# Antibody designs against a head-tail adaptor protein

The target is the head-tail adaptor protein from Thermosporothrix, or possibly one domain of it.

Target sequence: MTIISDEDLQAFSDLATELALKDMCDVLRETRTPDGQGGTEITWTVVATVPCALIDSGQSPQEVVIAERLQGKTLKRLLVPRLTDIRGADRLRINGITYKVIDLYDPTSYEVLRRVAVEQLA

Starting antibody Fv, numbered sequentially along each chain: VH: EVKLQESGAELVKPGASVKLSCKASGYTFTHYYMDWVKQRPGQGLEWIGNIYPGNGKTNYNEKFKNKATLTVDTSSSTAYMQLSSLTSDDSAVYYCARSWTTSRKGLYQSMDFWGQGTSVTVSS VL: DIVMTQSQKFMSTSVGDRVSITCKASQNIDVFVSWYQQKPGKSPKPLIYWAELRQTGVPDRFTGSRSGTDFTLTISNVQSEDLADYFCEQSLSTPYTFGAGTKLELK

Predicted starting complex, target first:
Amino acid sequence: MTIISDEDLQAFSDLATELALKDMCDVLRETRTPDGQGGTEITWTVVATVPCALIDSGQSPQEVVIAERLQGKTLKRLLVPRLTDIRGADRLRINGITYKVIDLYDPTSYEVLRRVAVEQLA
Amino acid sequence: EVKLQESGAELVKPGASVKLSCKASGYTFTHYYMDWVKQRPGQGLEWIGNIYPGNGKTNYNEKFKNKATLTVDTSSSTAYMQLSSLTSDDSAVYYCARSWTTSRKGLYQSMDFWGQGTSVTVSS
Amino acid sequence: DIVMTQSQKFMSTSVGDRVSITCKASQNIDVFVSWYQQKPGKSPKPLIYWAELRQTGVPDRFTGSRSGTDFTLTISNVQSEDLADYFCEQSLSTPYTFGAGTKLELK
């Protein structure tokens, strides 16, 4: 199987993003600031807003294992542009609903979008 | 506006070959796969294969690898399918359809635009 | 080859109703199912990709869902223009394969 160059990979990623990612995702990151009273305040700052698609999880071996650990809560698959910086402690807000990151998966040389396992918080 | 214009209907004799064309416009031809699909009356849809115009790489349904040959001409944004050694089983409507993917290997495709179809009739 | 089975060849409904067309995959295909509409004498029109996402321009009365290897296209508030054949397709692995189709008829 022929591996396409890094430039071609980004072109495929841009196309898939335009065609498939029809929602918007706010990436929320914990920020700690002094509260002026000797402690710290934890706030969630939007560090990026990216296109996304949120779908029910598939049936990959990894998703089956993760879904068992969720004990009845619904696992979802989030797709975002390939180079989106999402970290394990981030929260993700899509159409007003907040999700937590469950798994970031290892990237592959041939996938053109970033896949994230998420669970709705409330 | 995306458009896939397929060539006109074909009436051909058994044993002959035919070359069908699919001219693309309204998008960057080398950024999408082009898929070909066969539809016989009452037989549903069969995927023949696809080609990536960016590098000419093809994937064939094993059923069609000795029947169909997929090529492209990037200068004219045209995809071609040649059908060889025609028999009555080859009488069908043939569609081209562009597809996009989440994999550089041509996997996980979605056909998002179809041509109008080309009717091929093989008569003895 | 992965077999996509649409067990109902025909379905009758009335304008304003909700109808569900089903498709079963012979093996795990993740979410890689598309749905197409085909009217007589026309080419297939894409409706749904990745089991549940609508193609651009498709009305929101068309929804897709998945339960395991069972896939469903639901048409709410059926309109007279929805009279057509409906096909599922798997695109996880080559050769890509289609269901035999379900013909939706209005009374």

Every structure here, and every gain, loss or lack of change, is a computed estimate rather than a measurement.

## Design 1: light-chain Asn28Tyr and Trp50Val

With the starting antibody as the template, is this pair of swaps a predicted upgrade?

Result: No, a large downgrade, with no reliable binding pose. In the template, light-chain Asn28 in CDR-L1 hydrogen-bonds to the backbone of target Gln59, while Trp50 in CDR-L2 rests against target Ala20 and Leu79. Tyrosine may be too long for the first role, and valine too small for the second.

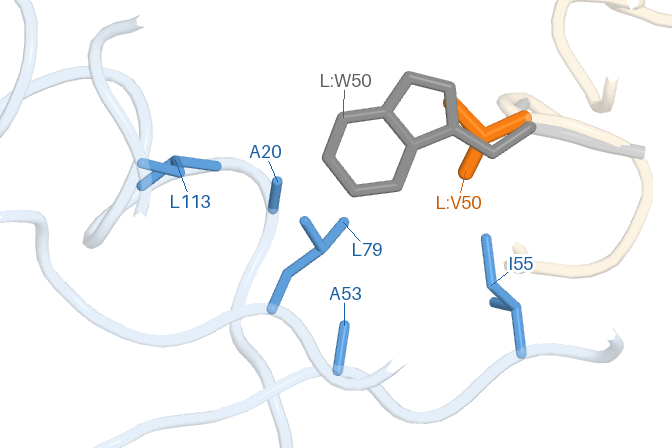
Light-chain Trp50Val is overlaid on the template pose near target Ala20, Ile55 and Leu79, with the old side chain gray, the new one orange and target residues blue. These views use one predicted model apiece and draw its polar contacts as dashes; the text follows the consensus of the predictions, so the two can differ.

## Design 2: heavy-chain Tyr52Met and Arg104Met, light-chain Val31His

Does predicted binding survive these three swaps intact?

Result: No, it weakens sharply, and the complex becomes uncertain. Heavy-chain Arg104 in CDR-H3 normally hydrogen-bonds to the backbone of target Ile4, Ser5 and Ser109, which a methionine side chain cannot reproduce. The other swaps alter greasy contacts: heavy-chain Tyr52 with target Ile4 and Phe12, and light-chain Val31 with target Ile55.

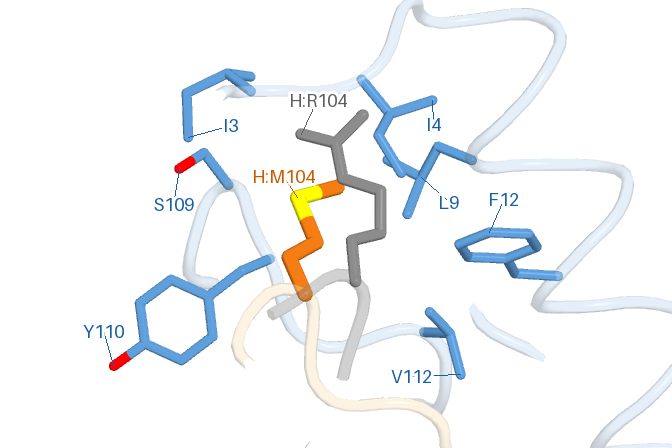
Heavy-chain Arg104Met is overlaid on the template pose near target Ile4, Leu9 and Ser109.

## Design 3: heavy-chain Asp112Gly, light-chain Asn28Thr and Asp30Glu

In the computational model, do these swaps tighten or loosen the complex?

Result: They loosen it greatly, leaving no dependable pose. Light-chain Asn28 and Asp30 both hydrogen-bond to the backbone of target Gln59, and Asp30 forms a salt bridge with target Arg77 despite nearby Glu63. Glutamate keeps the charge, but its extra length may upset that geometry. Heavy-chain Asp112 only grazes target Leu19, though glycine could make its loop floppier.

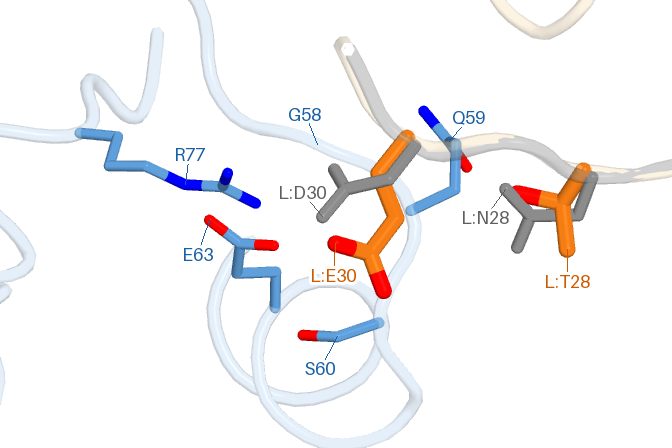
Light-chain Asp30Glu and Asn28Thr are overlaid on the template pose near target Gln59, Glu63 and Arg77.

## Design 4: light-chain Phe32Leu and Glu52Asn

Is Phe32Leu with Glu52Asn a predicted upgrade?

Result: No, a steep downgrade, without a trustworthy pose. Light-chain Glu52 lies against target Ile55 and hydrogen-bonds to the backbone of Asp56. Asparagine removes a like-charge pairing with Asp56 but may be too short to keep those contacts. Light-chain Phe32 just brushes target Arg77, yet could help support its own loop.

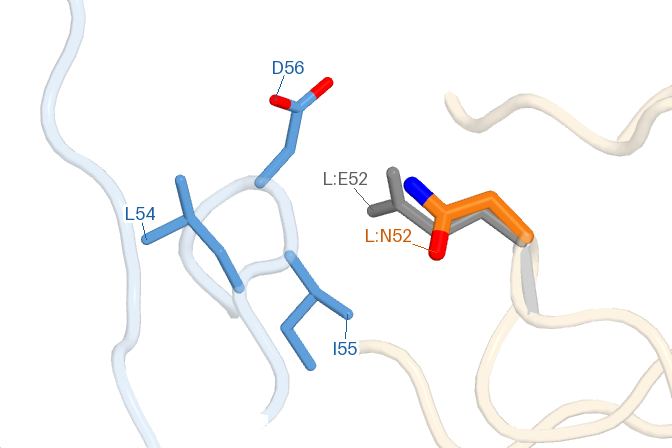
Light-chain Glu52Asn is overlaid on the template pose near target Ile55 and Asp56.

## Design 5: heavy-chain Tyr32Arg and Arg104Ser

Does modelled binding come through Tyr32Arg and Arg104Ser intact?

Result: No, it falls steeply, and the pose is unresolved. Heavy-chain Tyr32 in CDR-H1 covers target Leu15 and Leu19, a hydrophobic helix face probably ill suited to a charge. Serine at heavy-chain 104 can hydrogen-bond but lacks arginine's reach.

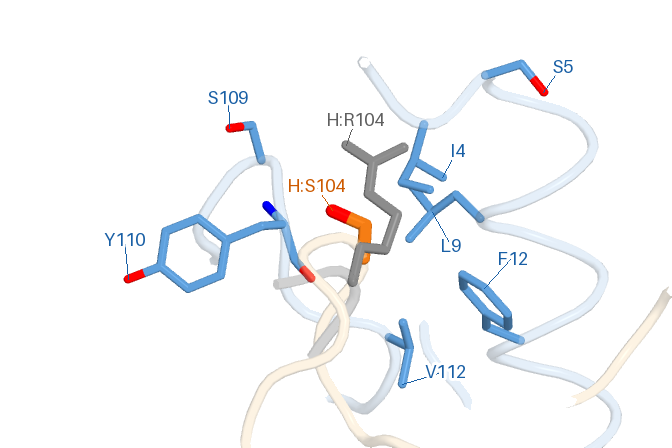
Heavy-chain Arg104Ser is shown near target Ile4, Ser5 and Ser109.

## Design 6: heavy-chain Arg104Met, light-chain Glu52Ile

Does this pair tighten or loosen the computed complex?

Result: It loosens the complex, and the antibody binds in a different pose. Heavy-chain Met104 now meets target Asp103, and light-chain Ile52 meets target Leu83. Both swaps remove side chains that hydrogen-bond to the target's backbone, which may help fix the original orientation.

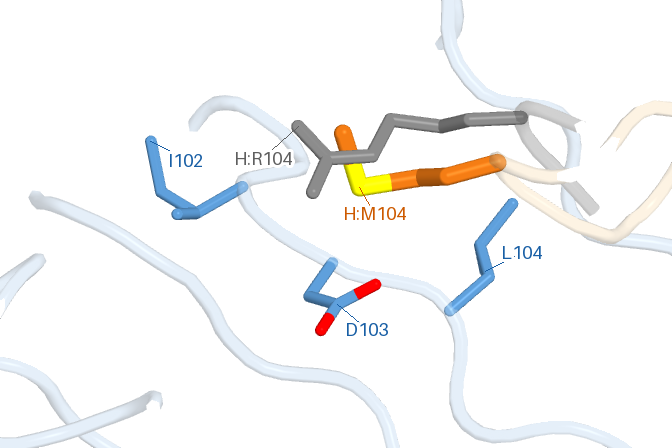
Heavy-chain Arg104Met is shown near target Ile102, Asp103 and Leu104, with the old binder overlaid on the new pose.

## Design 7: heavy-chain Tyr32Phe and Arg104Ile, light-chain Leu53Asp

Are these three swaps a predicted upgrade?

Result: No, a major downgrade, with no convincing pose. Phenylalanine keeps the ring at heavy-chain 32, but isoleucine gives up the side-chain hydrogen bonds of Arg104. Light-chain Leu53Asp also puts a charge where leucine meets hydrophobic target Ile55. These effects cannot be separated.

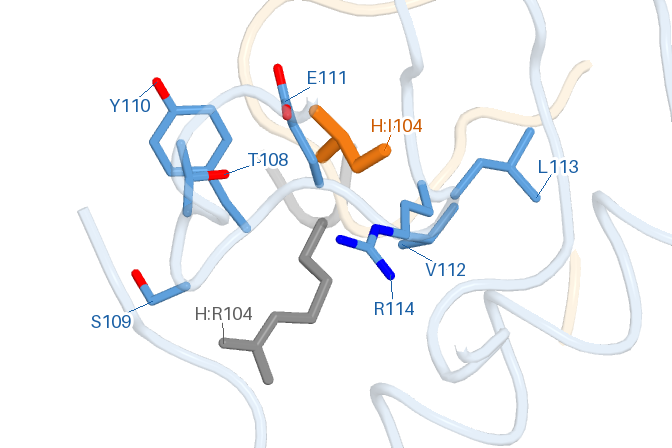
Heavy-chain Arg104Ile is overlaid on the template pose near target Ser109, Tyr110 and Val112.

## Design 8: heavy-chain Arg104Phe and Lys105Val, light-chain Asp30Gln

Is predicted binding still intact after these swaps?

Result: No, it is much weaker, and the model cannot place the antibody with confidence. Phenylalanine offers bulk without arginine's hydrogen-bond donors, and valine shortens the heavy-chain residue lying against target Tyr110. Neutral light-chain Gln30 cannot form the salt bridge to target Arg77.

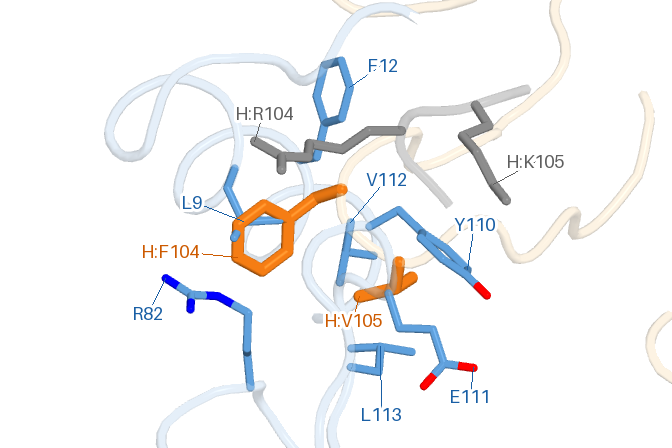
Heavy-chain Arg104Phe and Lys105Val are overlaid on the template pose near target Leu9, Phe12 and Tyr110.

## Design 9: heavy-chain Tyr32Leu and Thr101Ser

In the model, do Tyr32Leu and Thr101Ser tighten or loosen the complex?

Result: They tighten it, and this design becomes the template. Heavy-chain Leu32 keeps the contacts with target Leu15 and Leu19, so this helix face appears not to need an aromatic ring. Heavy-chain Ser101 grazes target Ala16 and Val112, as threonine does, and now Phe12 too. Light-chain Trp50 gains contact with target Ile55. Smaller side chains may allow closer seating, but neither swap can be credited alone.

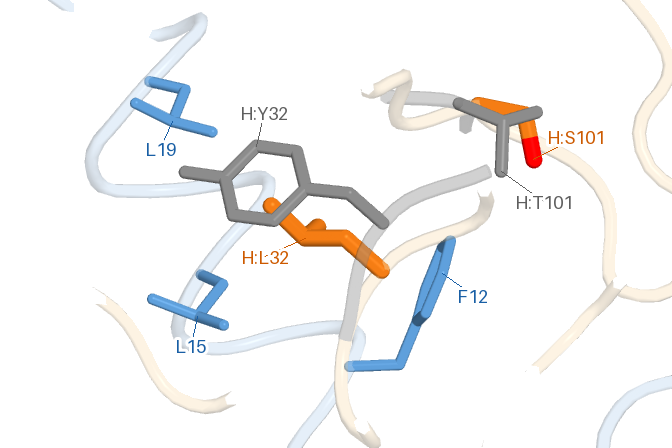
Heavy-chain Tyr32Leu and Thr101Ser are shown near target Phe12, Leu15 and Leu19.

## Design 10: heavy-chain Arg98Trp and Lys105Asp, light-chain Tyr96Pro

Is this combination a predicted upgrade on design 9?

Result: No, more of a sidegrade, so the template stays. Heavy-chain Trp98 leans on target Leu19, which arginine only skims, while Asp105 loses lysine's contact with target Met1. Light-chain 96 has no lasting target contact either way. Elsewhere, light-chain Trp50 trades target Ile55 for Leu21, and heavy-chain Arg104 stops resting against target Asp6. Gains and losses may cancel.

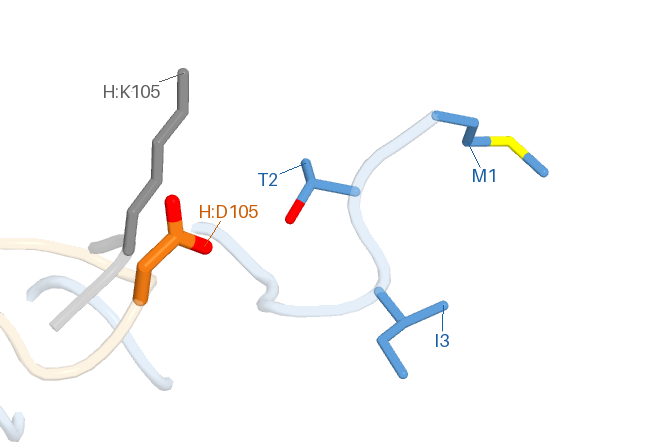
Heavy-chain Lys105Asp is shown near target Met1, Thr2 and Ile3.

## Design 11: heavy-chain Asn59Glu, light-chain Tyr49Lys

Does modelled binding survive Asn59Glu and Tyr49Lys intact?

Result: No, it drops heavily, leaving the pose in doubt. Light-chain Tyr49, a framework residue, both covers target Ala20 and hydrogen-bonds to its backbone. Flexible, charged lysine is probably a poor substitute. Heavy-chain Asn59 only brushes target Met1 and Ile3, though adding a charge there may also matter.

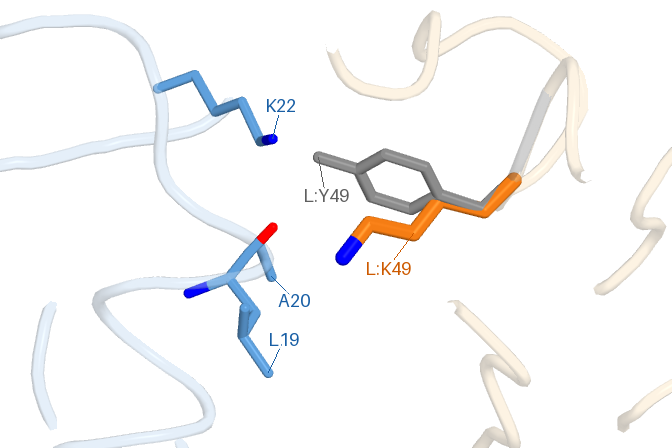
Light-chain Tyr49Lys is overlaid on the template pose near target Leu19, Ala20 and Lys22.

## Design 12: heavy-chain Lys105Asp and Gln109Ile, light-chain Tyr96Pro

Do these swaps tighten or loosen the predicted complex?

Result: They tighten it, and all three join the template. Heavy-chain Asp105 keeps contact with target Met1, while heavy-chain 109 and light-chain 96 have no persistent target contact before or after. Heavy-chain Lys57 gains target Ile3, and Leu32 loses target Leu19. These contacts do little to explain the gain. Design 10 shares two of the swaps, so adding Ile109, keeping Arg98 or both may make the difference.

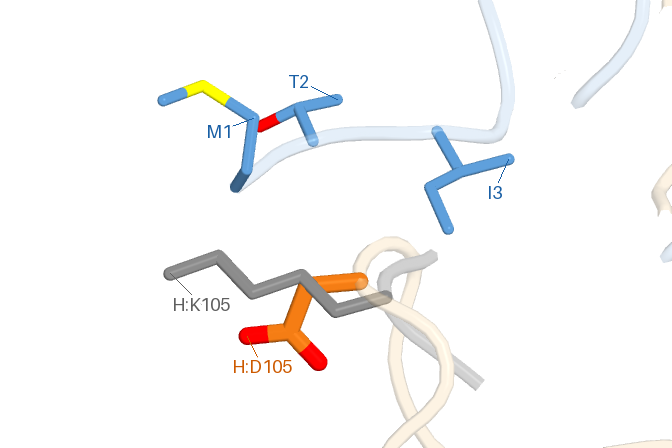
Heavy-chain Lys105Asp is shown beside target Met1, Thr2 and Ile3.

## Design 13: heavy-chain Tyr33Ile and Gly106Ile

Is Tyr33Ile with Gly106Ile a predicted upgrade on design 12?

Result: No, a large downgrade. Heavy-chain Tyr33 spans target Ile4 and Phe12, whereas isoleucine reaches only Phe12. Ile106, like glycine, merely grazes target Ile3 and may strain CDR-H3. Heavy-chain Arg98 also loses target Leu19, light-chain Val31 loses target Ile55, and light-chain Asp30 loses its hydrogen bond to target Gln59, suggesting a wider shift.

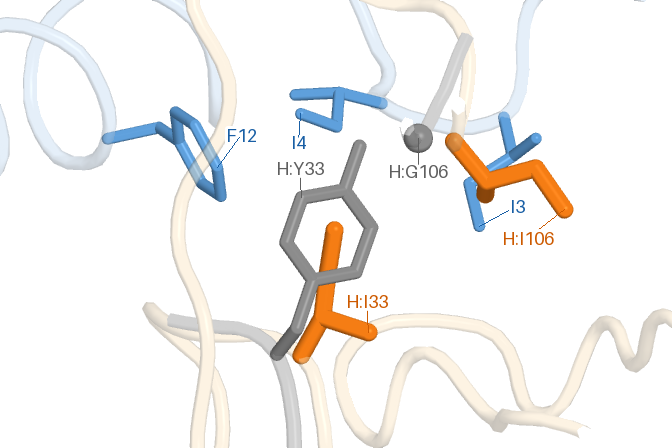
Heavy-chain Tyr33Ile and Gly106Ile are shown near target Ile3, Ile4 and Phe12.

## Design 14: heavy-chain Arg98Trp, light-chain Leu92Tyr

Does computed binding stay intact with Arg98Trp and Leu92Tyr?

Result: No, it weakens. Heavy-chain 98 touches target Leu19 as either residue, and light-chain 92 has no stable target contact. The losses fall at the target's N-terminus, where Ile4, Ile3 and Thr2 slip from heavy-chain Tyr33, Tyr52 and Arg104, respectively. The added bulk may act indirectly.

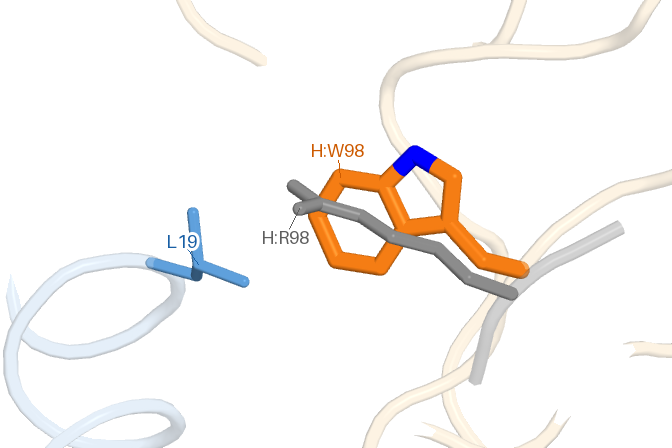
Heavy-chain Arg98Trp is shown beside target Leu19.

## Design 15: heavy-chain Arg98Trp and Leu107Gln

In the model, do Arg98Trp and Leu107Gln tighten or loosen the complex?

Result: Neither; it holds about as well, and the template stays. Heavy-chain Trp98 loses target Leu19, and position 107 has no consistent target contact either way. Possibly in compensation, heavy-chain Phe113 picks up target Leu19, Tyr27 meets target Leu15, and Tyr52 hydrogen-bonds to target Asp8.

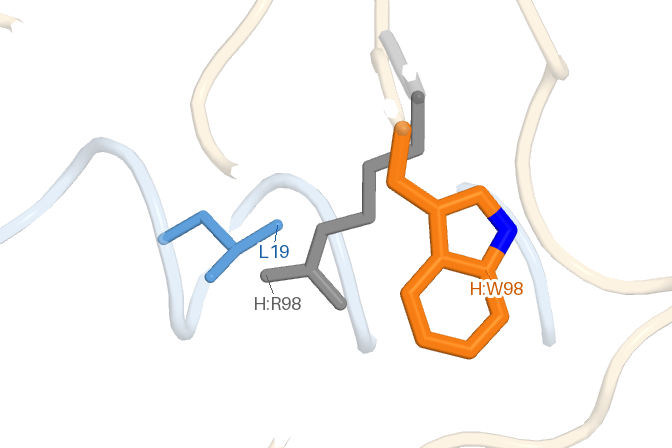
Heavy-chain Arg98Trp is shown with target Leu19.

## What the target wants from a binder

Design 12 is the best overall, with a confidently modelled interface and much better predicted binding than the start. It carries heavy-chain Tyr32Leu, Thr101Ser, Lys105Asp and Gln109Ile, plus light-chain Tyr96Pro.

Final sequence: VH: EVKLQESGAELVKPGASVKLSCKASGYTFTHLYMDWVKQRPGQGLEWIGNIYPGNGKTNYNEKFKNKATLTVDTSSSTAYMQLSSLTSDDSAVYYCARSWSTSRDGLYISMDFWGQGTSVTVSS VL: DIVMTQSQKFMSTSVGDRVSITCKASQNIDVFVSWYQQKPGKSPKPLIYWAELRQTGVPDRFTGSRSGTDFTLTISNVQSEDLADYFCEQSLSTPPTFGAGTKLELK

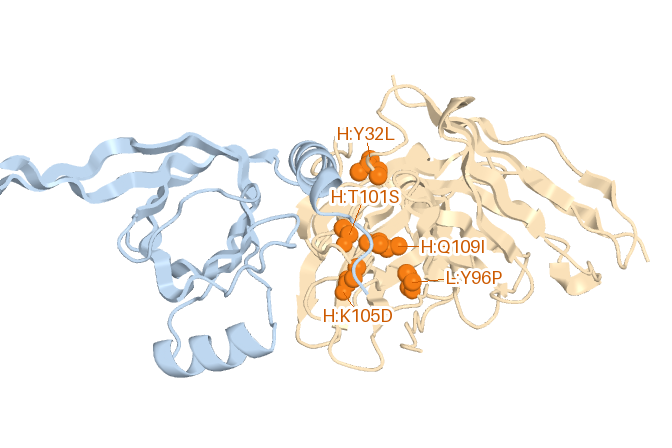
The final complex shows the target in pale blue and the binder in pale orange, with side chains that differ from the start as orange spheres.

The predictions favor hydrophobic cover for the target's helix from Phe12 to Ala20, supplied by heavy-chain Leu32, Tyr33 and Trp100 and light-chain Tyr49 and Trp50. At the target's N-terminus, they favor aromatic rings at heavy-chain 33 and 52 and arginine at 104. In the final model, that arginine hydrogen-bonds to the backbone of target Ile4 and forms a salt bridge with Asp6. Nearby, heavy-chain Thr102 pairs backbones with target Val112.

On the light chain, the predictions favor nonpolar Val31 and Leu53 against target Ile55, and a short acid, Asp30, facing target Arg77. Glu52 and Arg66 supply hydrogen bonds to the backbone of target Asp56 and Ser57.

The predictions argue against replacing heavy-chain Arg104, shrinking the contacting rings at heavy-chain 33 or light-chain 50, putting charges on the hydrophobic patches, or removing light-chain Asp30 or Glu52 because a like charge sits nearby. Tryptophan at heavy-chain 98 brings no predicted gain in any combination tried. Every design changes several residues, so these position-by-position preferences remain inferences.